# Substitutions in a minibinder against a Mycobacteriales toxin-antitoxin protein

The target is a protein from a Mycobacteriales toxin-antitoxin system.

Target sequence: MAGRPHKGDRALIQTRPFDEVLHLVIGRQHAAGIKELSPYLADVLAIHVGREDLVAELGQRQSLPLDQDTDDLLAPYPGRRTLVQTRPHREVWTAVHERQKSAGVSSVSQYVADVLAMHVGREDLVVELGRKEGLPLAM

Starting binder sequence: SSEEYLTKKELLEEYKKLIKELMKLLKRKRVKEGEVKKARREAERLYRIQKRQGYNAALLEYAYYRAKSEIEYLEKKVKKQQ

Computed backbone of the complex, before any changes:
Amino acid sequence: MAGRPHKGDRALIQTRPFDEVLHLVIGRQHAAGIKELSPYLADVLAIHVGREDLVAELGQRQSLPLDQDTDDLLAPYPGRRTLVQTRPHREVWTAVHERQKSAGVSSVSQYVADVLAMHVGREDLVVELGRKEGLPLAM
Amino acid sequence: SSEEYLTKKELLEEYKKLIKELMKLLKRKRVKEGEVKKARREAERLYRIQKRQGYNAALLEYAYYRAKSEIEYLEKKVKKQQ
Repeated sequence: MAGRPHKGDRALIQTRPFDEVLHLVIGRQHAAGIKELSPYLADVLAIHVGREDLVAELGQRQSLPLDQDTDDLLAPYPGRRTLVQTRPHREVWTAVHERQKSAGVSSVSQYVADVLAMHVGREDLVVELGRKEGLPLAM
Repeated sequence: SSEEYLTKKELLEEYKKLIKELMKLLKRKRVKEGEVKKARREAERLYRIQKRQGYNAALLEYAYYRAKSEIEYLEKKVKKQQ
């Protein structure tokens, strides 16, 4: 018997974040010492849906967020998007799909792209999430 | 001992210069292979300095990866021009 669970029941999510968001994500991934993007994204999504118990590699000693003025360090981006993939645990995958539908975002791809924009502190690059007509939250 | 030393701030400035040059190349209809190779050598030189000096900062990784990504796009563009 292995001392760790098998990674086995995972499911695919594809997303097309803006390149600016993706490059910031990869910067955080590398600074955290995580060698591959897909496991990094799976951990981000696990945290996002409240399943820290399913986080595999992100630890408490992550690199600090980038400071403001990141845009001043680098020239403006041309608006391209790049397809990337991740394979979170099925329970995380299911929760992401449920949240996408509840939030009224047009696709899981767009939902995750928006989550990643928030993850790297670029809420200005969120397209749909939290931008819906102001459905009142009951107090 | 004879190896180049850059502070984090100096390294970021070098990445900024490189990215500005890459953006100029991206706007052109035709790009020379030599220009892209020069940019690639510069990106890898900066990254070697970054790693040799033990810098582990998300901002430096971000700058390198942005430069690398734009260089890869330009390399594909050069191949299509042939």

Nothing was measured: every structure and every effect on binding described here is a model's prediction.

## Mutant 1

As a variant of the starting design, the first template, the L59R/Y62H/E70L mutant was predicted to be a weaker binder. In the template's third helix, L59 had grazed target T70 and L73, Y62 had lain against target H23, L24, L74 and Y77, and E70 had formed a salt bridge with target R80. Leucine cannot supply that charge, but the mutant had no reliable placement from which to read new contacts.

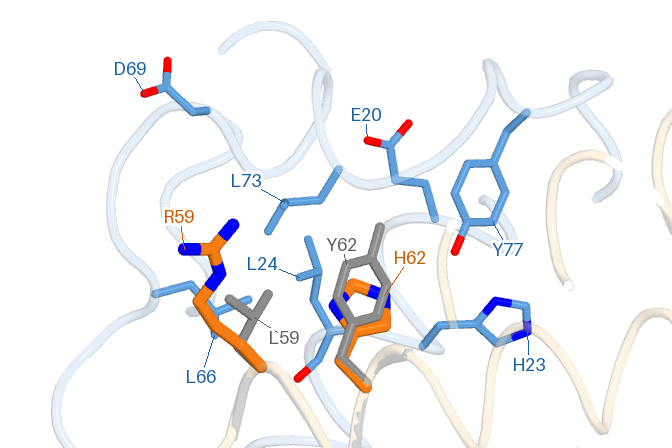
Y62H and L59R overlaid on the earlier pose near target H23, L24, L73 and Y77, with old side chains gray, new ones orange and target residues blue. These views use one predicted model apiece and draw its polar contacts as dashes; the text counts only contacts that most of the models share.

## Mutant 2

With A58S, A63V and R66L, the binder was predicted to grip the target worse. Binder A58 had rested against target R28, while A63 had no steady partner. Binder R66 had touched target H23 and Y77 and hydrogen-bonded to the backbone of target A75 and P76. A leucine side chain cannot make such bonds, a possible cause, though the modelled complex was too uncertain to tell.

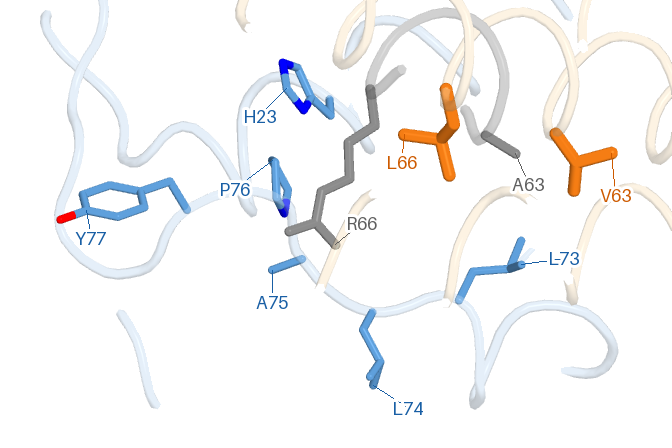
R66L and A63V near target H23, L73, A75, P76 and Y77.

## Mutant 3

Where R66Q, E70D and Y73H were made, predicted affinity slipped. Glutamine is shorter than arginine and uncharged, and aspartate keeps glutamate's charge with less reach, so the links to the target backbone and to target R80 may have suffered. Binder Y73 had only brushed that arginine. No trustworthy pose emerged to test these ideas.

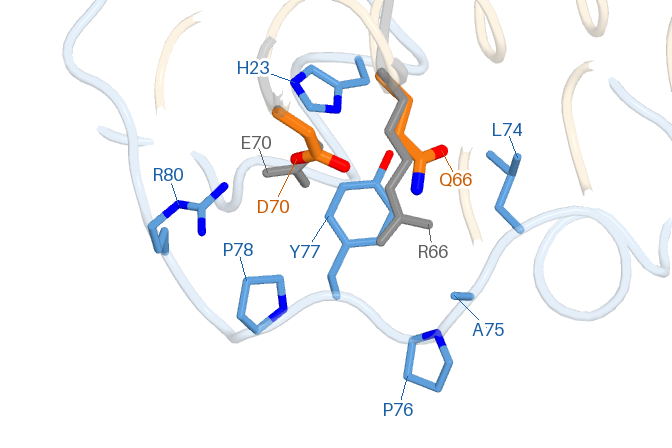
R66Q and E70D overlaid on the earlier pose near target H23, P76, Y77 and R80.

## Mutant 4

A58M, Y65T and R66Q probably left the binder holding the target less tightly, according to the model. They put a long side chain where alanine had met target R28, removed the ring beside target I26 and again replaced the backbone-binding arginine. The mutant's position was uncertain, so the starting design remained the template.

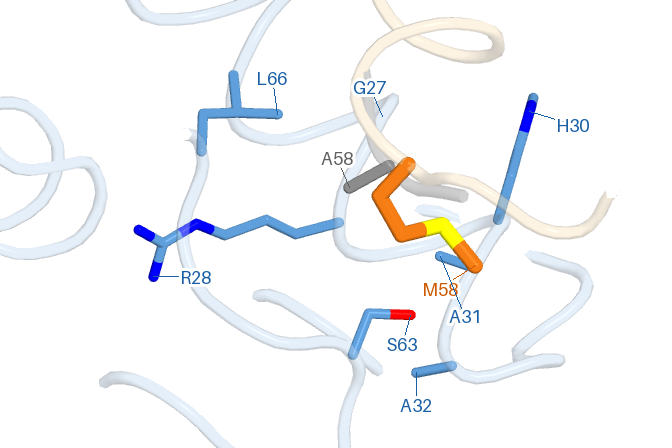
A58M overlaid on the earlier pose near target G27, R28 and A31.

## Mutant 5

Given E61Y and Y65F, the mutant was expected to surpass the template by a wide margin. Binder E61 had lain against target G27 and H30; tyrosine kept both and added A31. One helical turn along, binder F65 kept tyrosine's contact with target I26 and gained H30.

Glycine and alanine leave a shallow patch on a helix, which a flat ring plausibly covers better than a charged carboxylate. Neither substitution was tried alone, and both entered the new template.

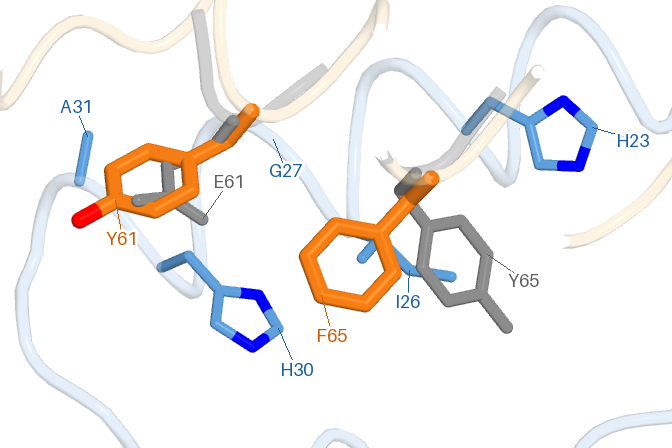
E61Y and Y65F beside target I26, G27, H30 and A31.

## Mutant 6

The N56Q/L59F/F65L variant of this template was modelled as a weaker binder. In the loop before the binder's third helix, the longer Q56 lost asparagine's hydrogen bond to the backbone of target A31. Binder L65 kept target I26 but traded H30 for H23, and binder Y61 lost target A31. Gains elsewhere, including binder F59 against target D67 and T70, apparently did not compensate.

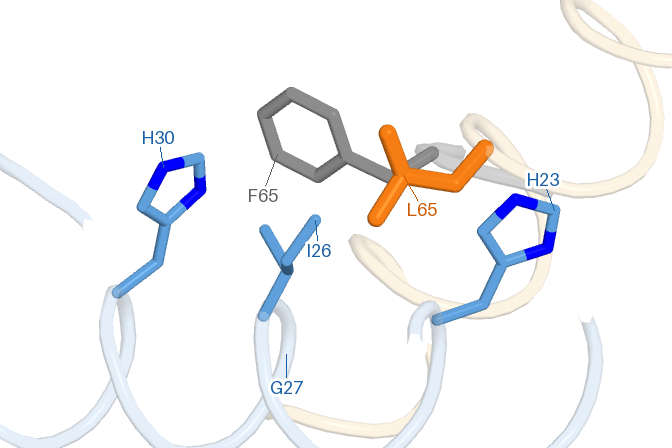
F65L beside target H23, I26 and H30.

## Mutant 7

With K16R, Y62L and E70M, the modelled grip was far worse. K16, in the binder's first helix, had only skimmed target D72. The other substitutions removed binder Y62's hydrogen-bonding group from beside target Y77 and the negative charge facing target R80. Without a dependable pose, the loss could not be assigned.

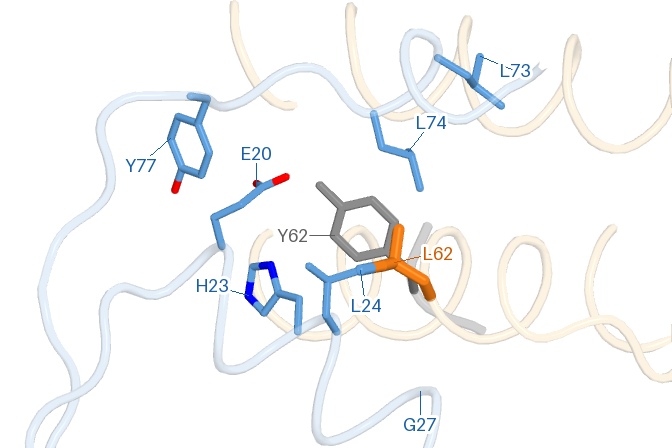
Y62L near target H23, L24 and Y77.

## Mutant 8

Where S69K and Y73N were introduced, computed affinity fell. Binder K69 still touched target H23 but lacked serine's hydrogen bond to it, and the small N73 gave up tyrosine's contact with target R80. The salt bridge from binder E70 to that arginine also disappeared. Adding a positive charge nearby while removing a ring may have made this end of the helix less hospitable to it.

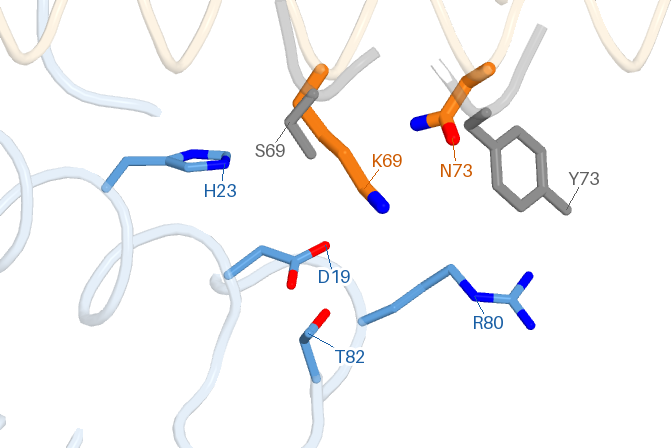
S69K and Y73N near target D19, H23 and R80.

## Mutant 9

In the prediction, K16L, A58H and R66Y left the binder attached much less tightly. Binder K16 had made little contact, but histidine added bulk where A58 had met target R28, and tyrosine cannot reproduce R66's array of hydrogen-bond donors. Either could have mattered; the mutant's placement was too doubtful to say.

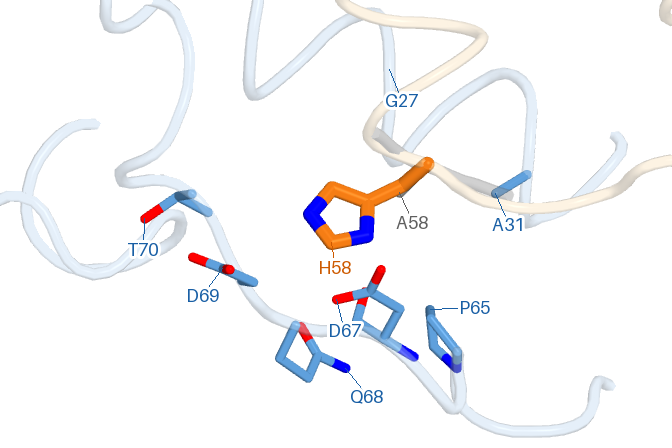
A58H overlaid on the earlier pose near target G27, A31 and D67.

## Mutant 10

Given F65Y, S69Y and E70Y, the mutant was expected to fall short of the template. Binder Y65 added a hydrogen bond to target H30, and Y69 exchanged serine's bond to target H23 for bonds to D19 and R80. Binder Y70, however, merely grazed target Y77, and the salt bridge with target R80 was gone. The new neutral hydrogen bonds may have been worth less than the charge pair.

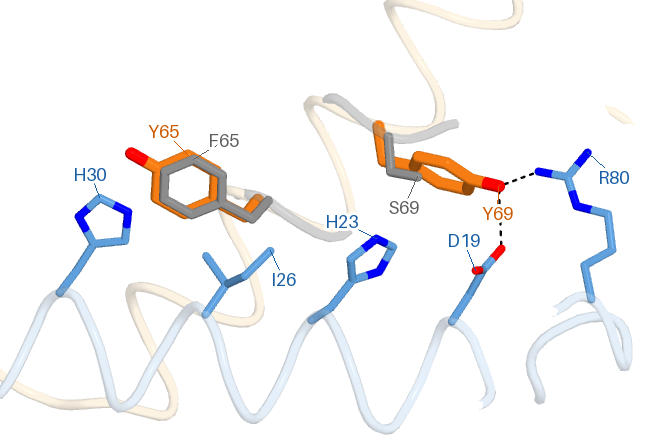
S69Y and F65Y beside target D19, H23, H30 and R80.

## Mutant 11

As a variant of the template, the A57D/L59I/Y73H mutant was a stronger predicted binder. Binder L59 had only brushed target D67 and D69, whereas I59 settled against T70 and L73, whose methyl groups suit a branched hydrocarbon. Binder H73 kept tyrosine's contact with target R80 and added a hydrogen bond. Binder D57, in the loop, touched target A31 as faintly as alanine had.

All three were carried into the template. Y73H had also appeared in mutant 3, so its partners there may have masked a benefit.

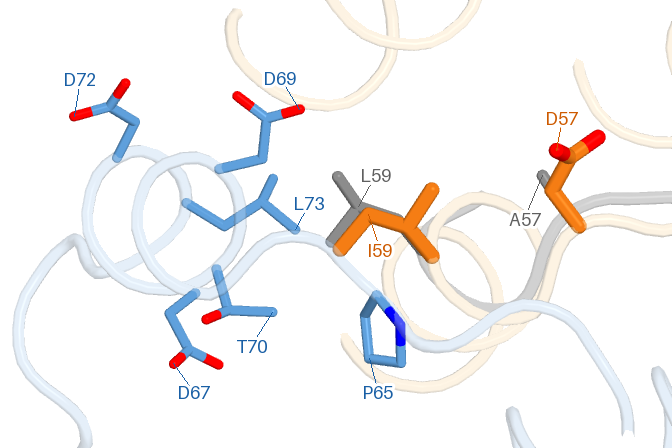
L59I and A57D near target D67, D69, T70 and L73.

## Mutant 12

With N56F, Y61L and E70P, the binder was predicted to grip far worse, and it adopted a different pose. Binder F56 met target K35 instead of bonding to the A31 backbone, L61 left target G27, H30 and A31 for I26, and P70 touched target Y77 with no salt bridge to R80. Proline also tends to disrupt helices. Losing anchors at both ends of the interface could explain the move.

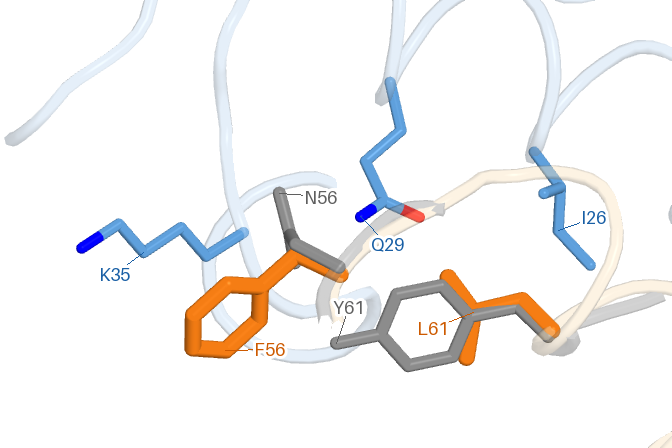
Y61L and N56F near target I26, Q29 and K35, with the old binder overlaid on the new pose.

## Mutant 13

Where L12F, A58T and Y61A were made, predicted affinity dropped sharply. In the binder's first helix, position 12 switched from target D69 to L74, and binder T58 added target G27 to its contact with R28. Binder A61 retained only target H30, losing G27 and A31, and binder S69 left target H23. This fitted the idea that position 61 needs a broad side chain, without isolating it.

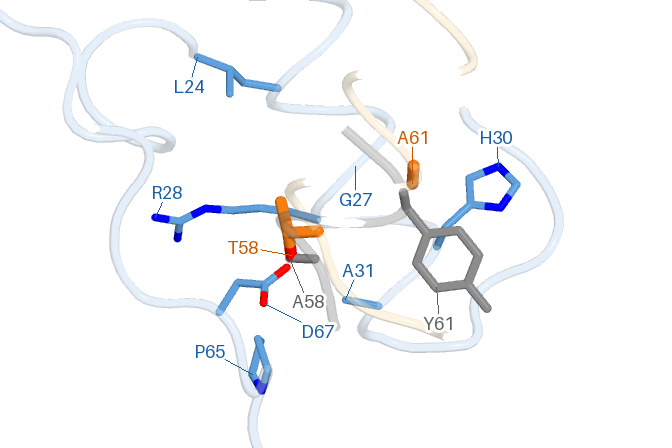
A58T and Y61A beside target G27, R28, H30 and A31.

## Mutant 14

I59W, F65L and S69D probably left the binder holding on far less tightly, by the model's estimate. Binder W59 extended isoleucine's contacts to target L24, L66 and L74. Binder D69 gained a salt bridge with target R80 but sat near the like-charged target D19. As in mutant 6, binder L65 lost target H30 and binder Y61 lost target A31. Repulsion and poorer ring coverage may have outweighed the added contacts.

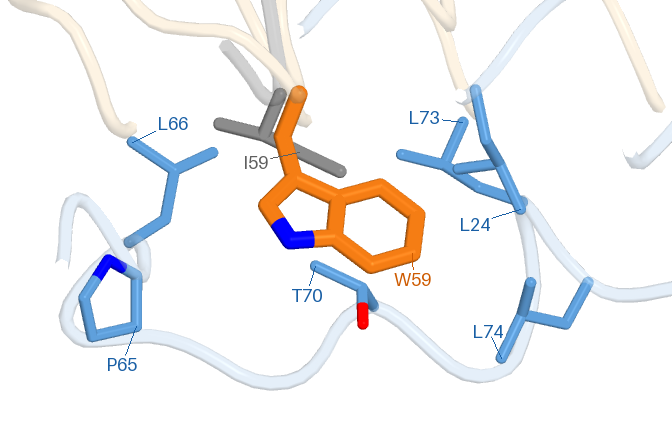
I59W among target L24, L66, T70, L73 and L74.

## Mutant 15

Given I59L, F65Y and H73Y, the mutant was expected to trail the template in binding. Binder L59 touched target T70 and L73 just as isoleucine had, and Y65 again added a hydrogen bond to target H30. The clearest loss was at binder position 73, where tyrosine made no lasting contact and histidine's bond to target R80 vanished. That suggested a role for histidine, although all three reversions came together.

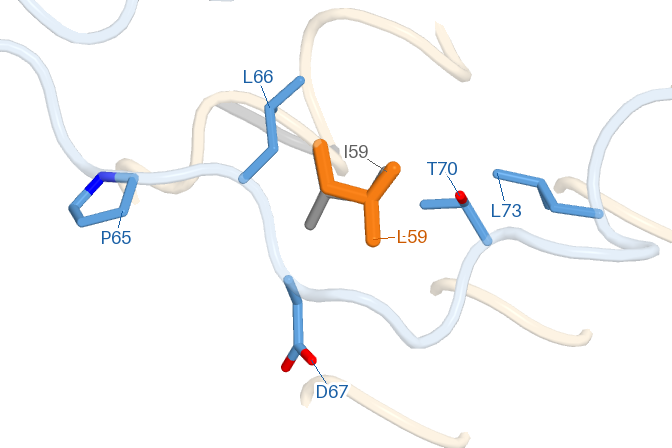
I59L beside target T70 and L73.

## Mutant 16

The L12I/R66Y variant was computed to be a much weaker binder, in a different pose. Binder position 12 went from resting on target D69 to grazing D71. Binder R66 had been bonded to the backbone of target L73, A75 and P76, whereas Y66 bonded to target R80 instead. Arginine's long reach and multiple donors suit exposed backbone carbonyls, and may have held the helix in register.

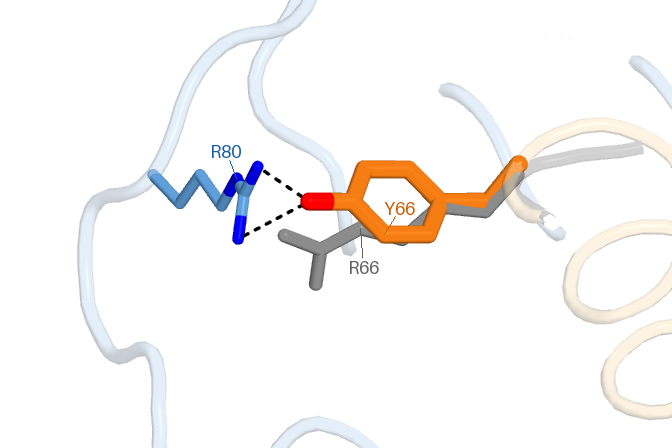
R66Y beside target R80, with the old binder overlaid on the new pose.

## Mutant 17

With Y47V, F65T and R66V, the predicted grip was far worse and the pose shifted. Position 47, in the binder's second helix, lost a faint touch on target H30. Binder T65 only skimmed target I26 and its surroundings, while V66 met target T82 without arginine's backbone bonds. Binder A58 and Y61 also parted from target R28 and G27, respectively. Two short side chains apparently could not span the gaps that the ring and the arginine had filled.

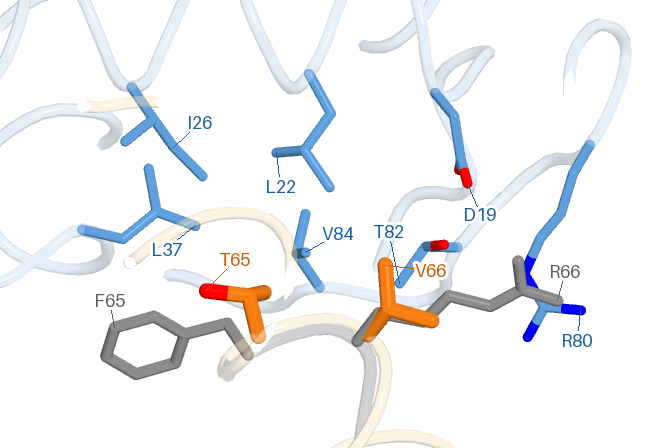
R66V and F65T near target I26, T82 and V84, with the old binder overlaid on the new pose.

## Mutant 18

Where Y5E, L6F and Y62A were made, predicted affinity climbed, and the mutant became the template. Binder positions 5 and 6, in a loop, had no steady target contact before or after. Binder Y62 had touched target H23, L24, L73 and Y77, hydrogen-bonding to the last; alanine kept only L24. Binder S69 also lost its hold on target H23.

The contacts did not explain the gain. They did show that the tyrosine and the serine's hydrogen bond were dispensable in this setting.

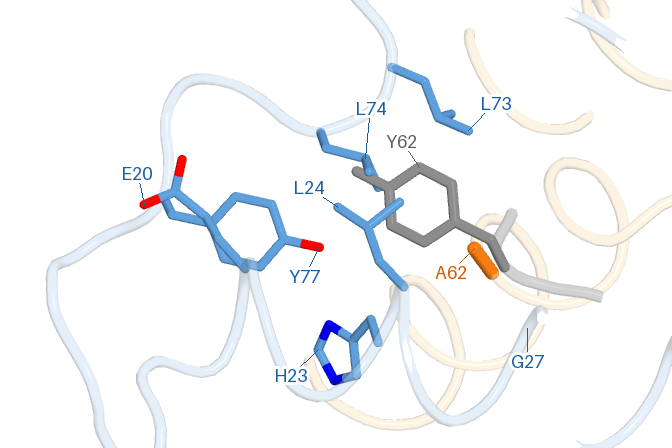
Y62A near target H23, L24, L73 and Y77.

## Mutant 19

K9Y, Y47W and E70P probably left the binder much less tightly bound, the model indicated. Neither binder Y9 nor W47 made steady contact. Binder P70 lay against target P76 and Y77 instead of pairing with R80, while binder R66 lost its bond to the target P76 backbone and binder H73 no longer rested against target R80. Proline may have both removed the charge pair and distorted the helix carrying its neighbors.

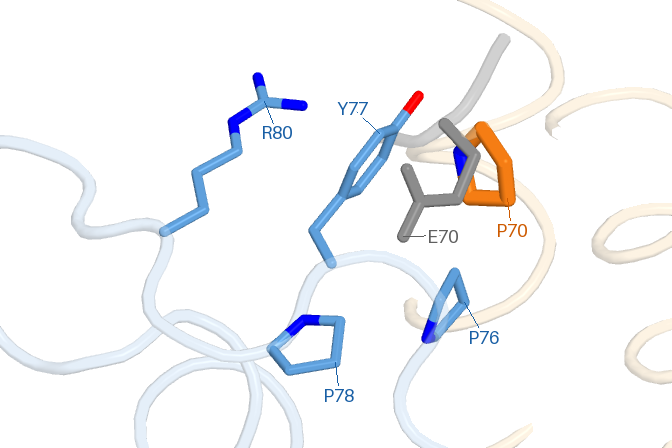
E70P near target P76, Y77 and R80.

## What this target wants from a binder

Mutant 18 was the best design overall, with far stronger predicted binding than the start and a confidently modelled interface. It carried Y5E, L6F, A57D, L59I, E61Y, Y62A, Y65F and Y73H.

Final binder sequence: SSEEEFTKKELLEEYKKLIKELMKLLKRKRVKEGEVKKARREAERLYRIQKRQGYNDAILYAAYFRAKSEIEHLEKKVKKQQ

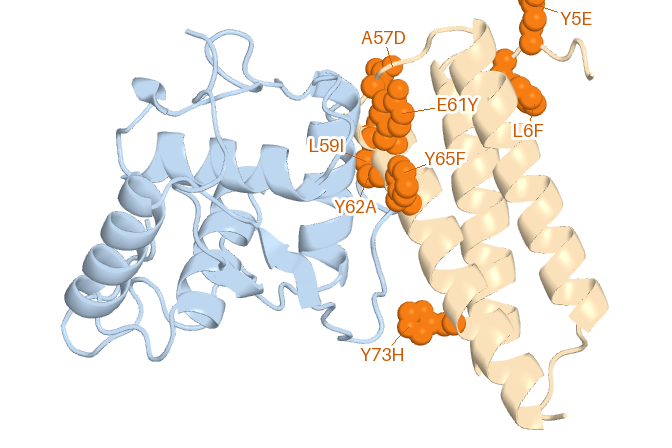
The whole final complex, with the target pale blue, the binder pale orange and side chains that differ from the start as orange spheres.

The predictions favor an interface carried mainly by the binder's third helix, though substitutions always came in groups and single-position preferences remain inferences. Aromatic binder Y61 and F65 cover target I26, G27, H30 and A31. Small binder A58 and A62 fit against target R28 and L24, and binder N56 bonds to the target A31 backbone. Binder I59 meets target T70 and L73, with binder L12, K16 and A63 also surrounding that leucine.

The predictions also favor arginine at binder position 66, reaching the target's loop backbone at P76, and glutamate at 70 with histidine at 73, both engaging target R80. Every mutant that replaced R66 or E70 was predicted to bind worse.

They disfavor smaller side chains at binder positions 61 and 65, bulk at 58, charge at 69 and proline at 70. Extra contacts alone were a poor guide: mutants that added them while giving up ring coverage or the E70 salt bridge fared worse in the model.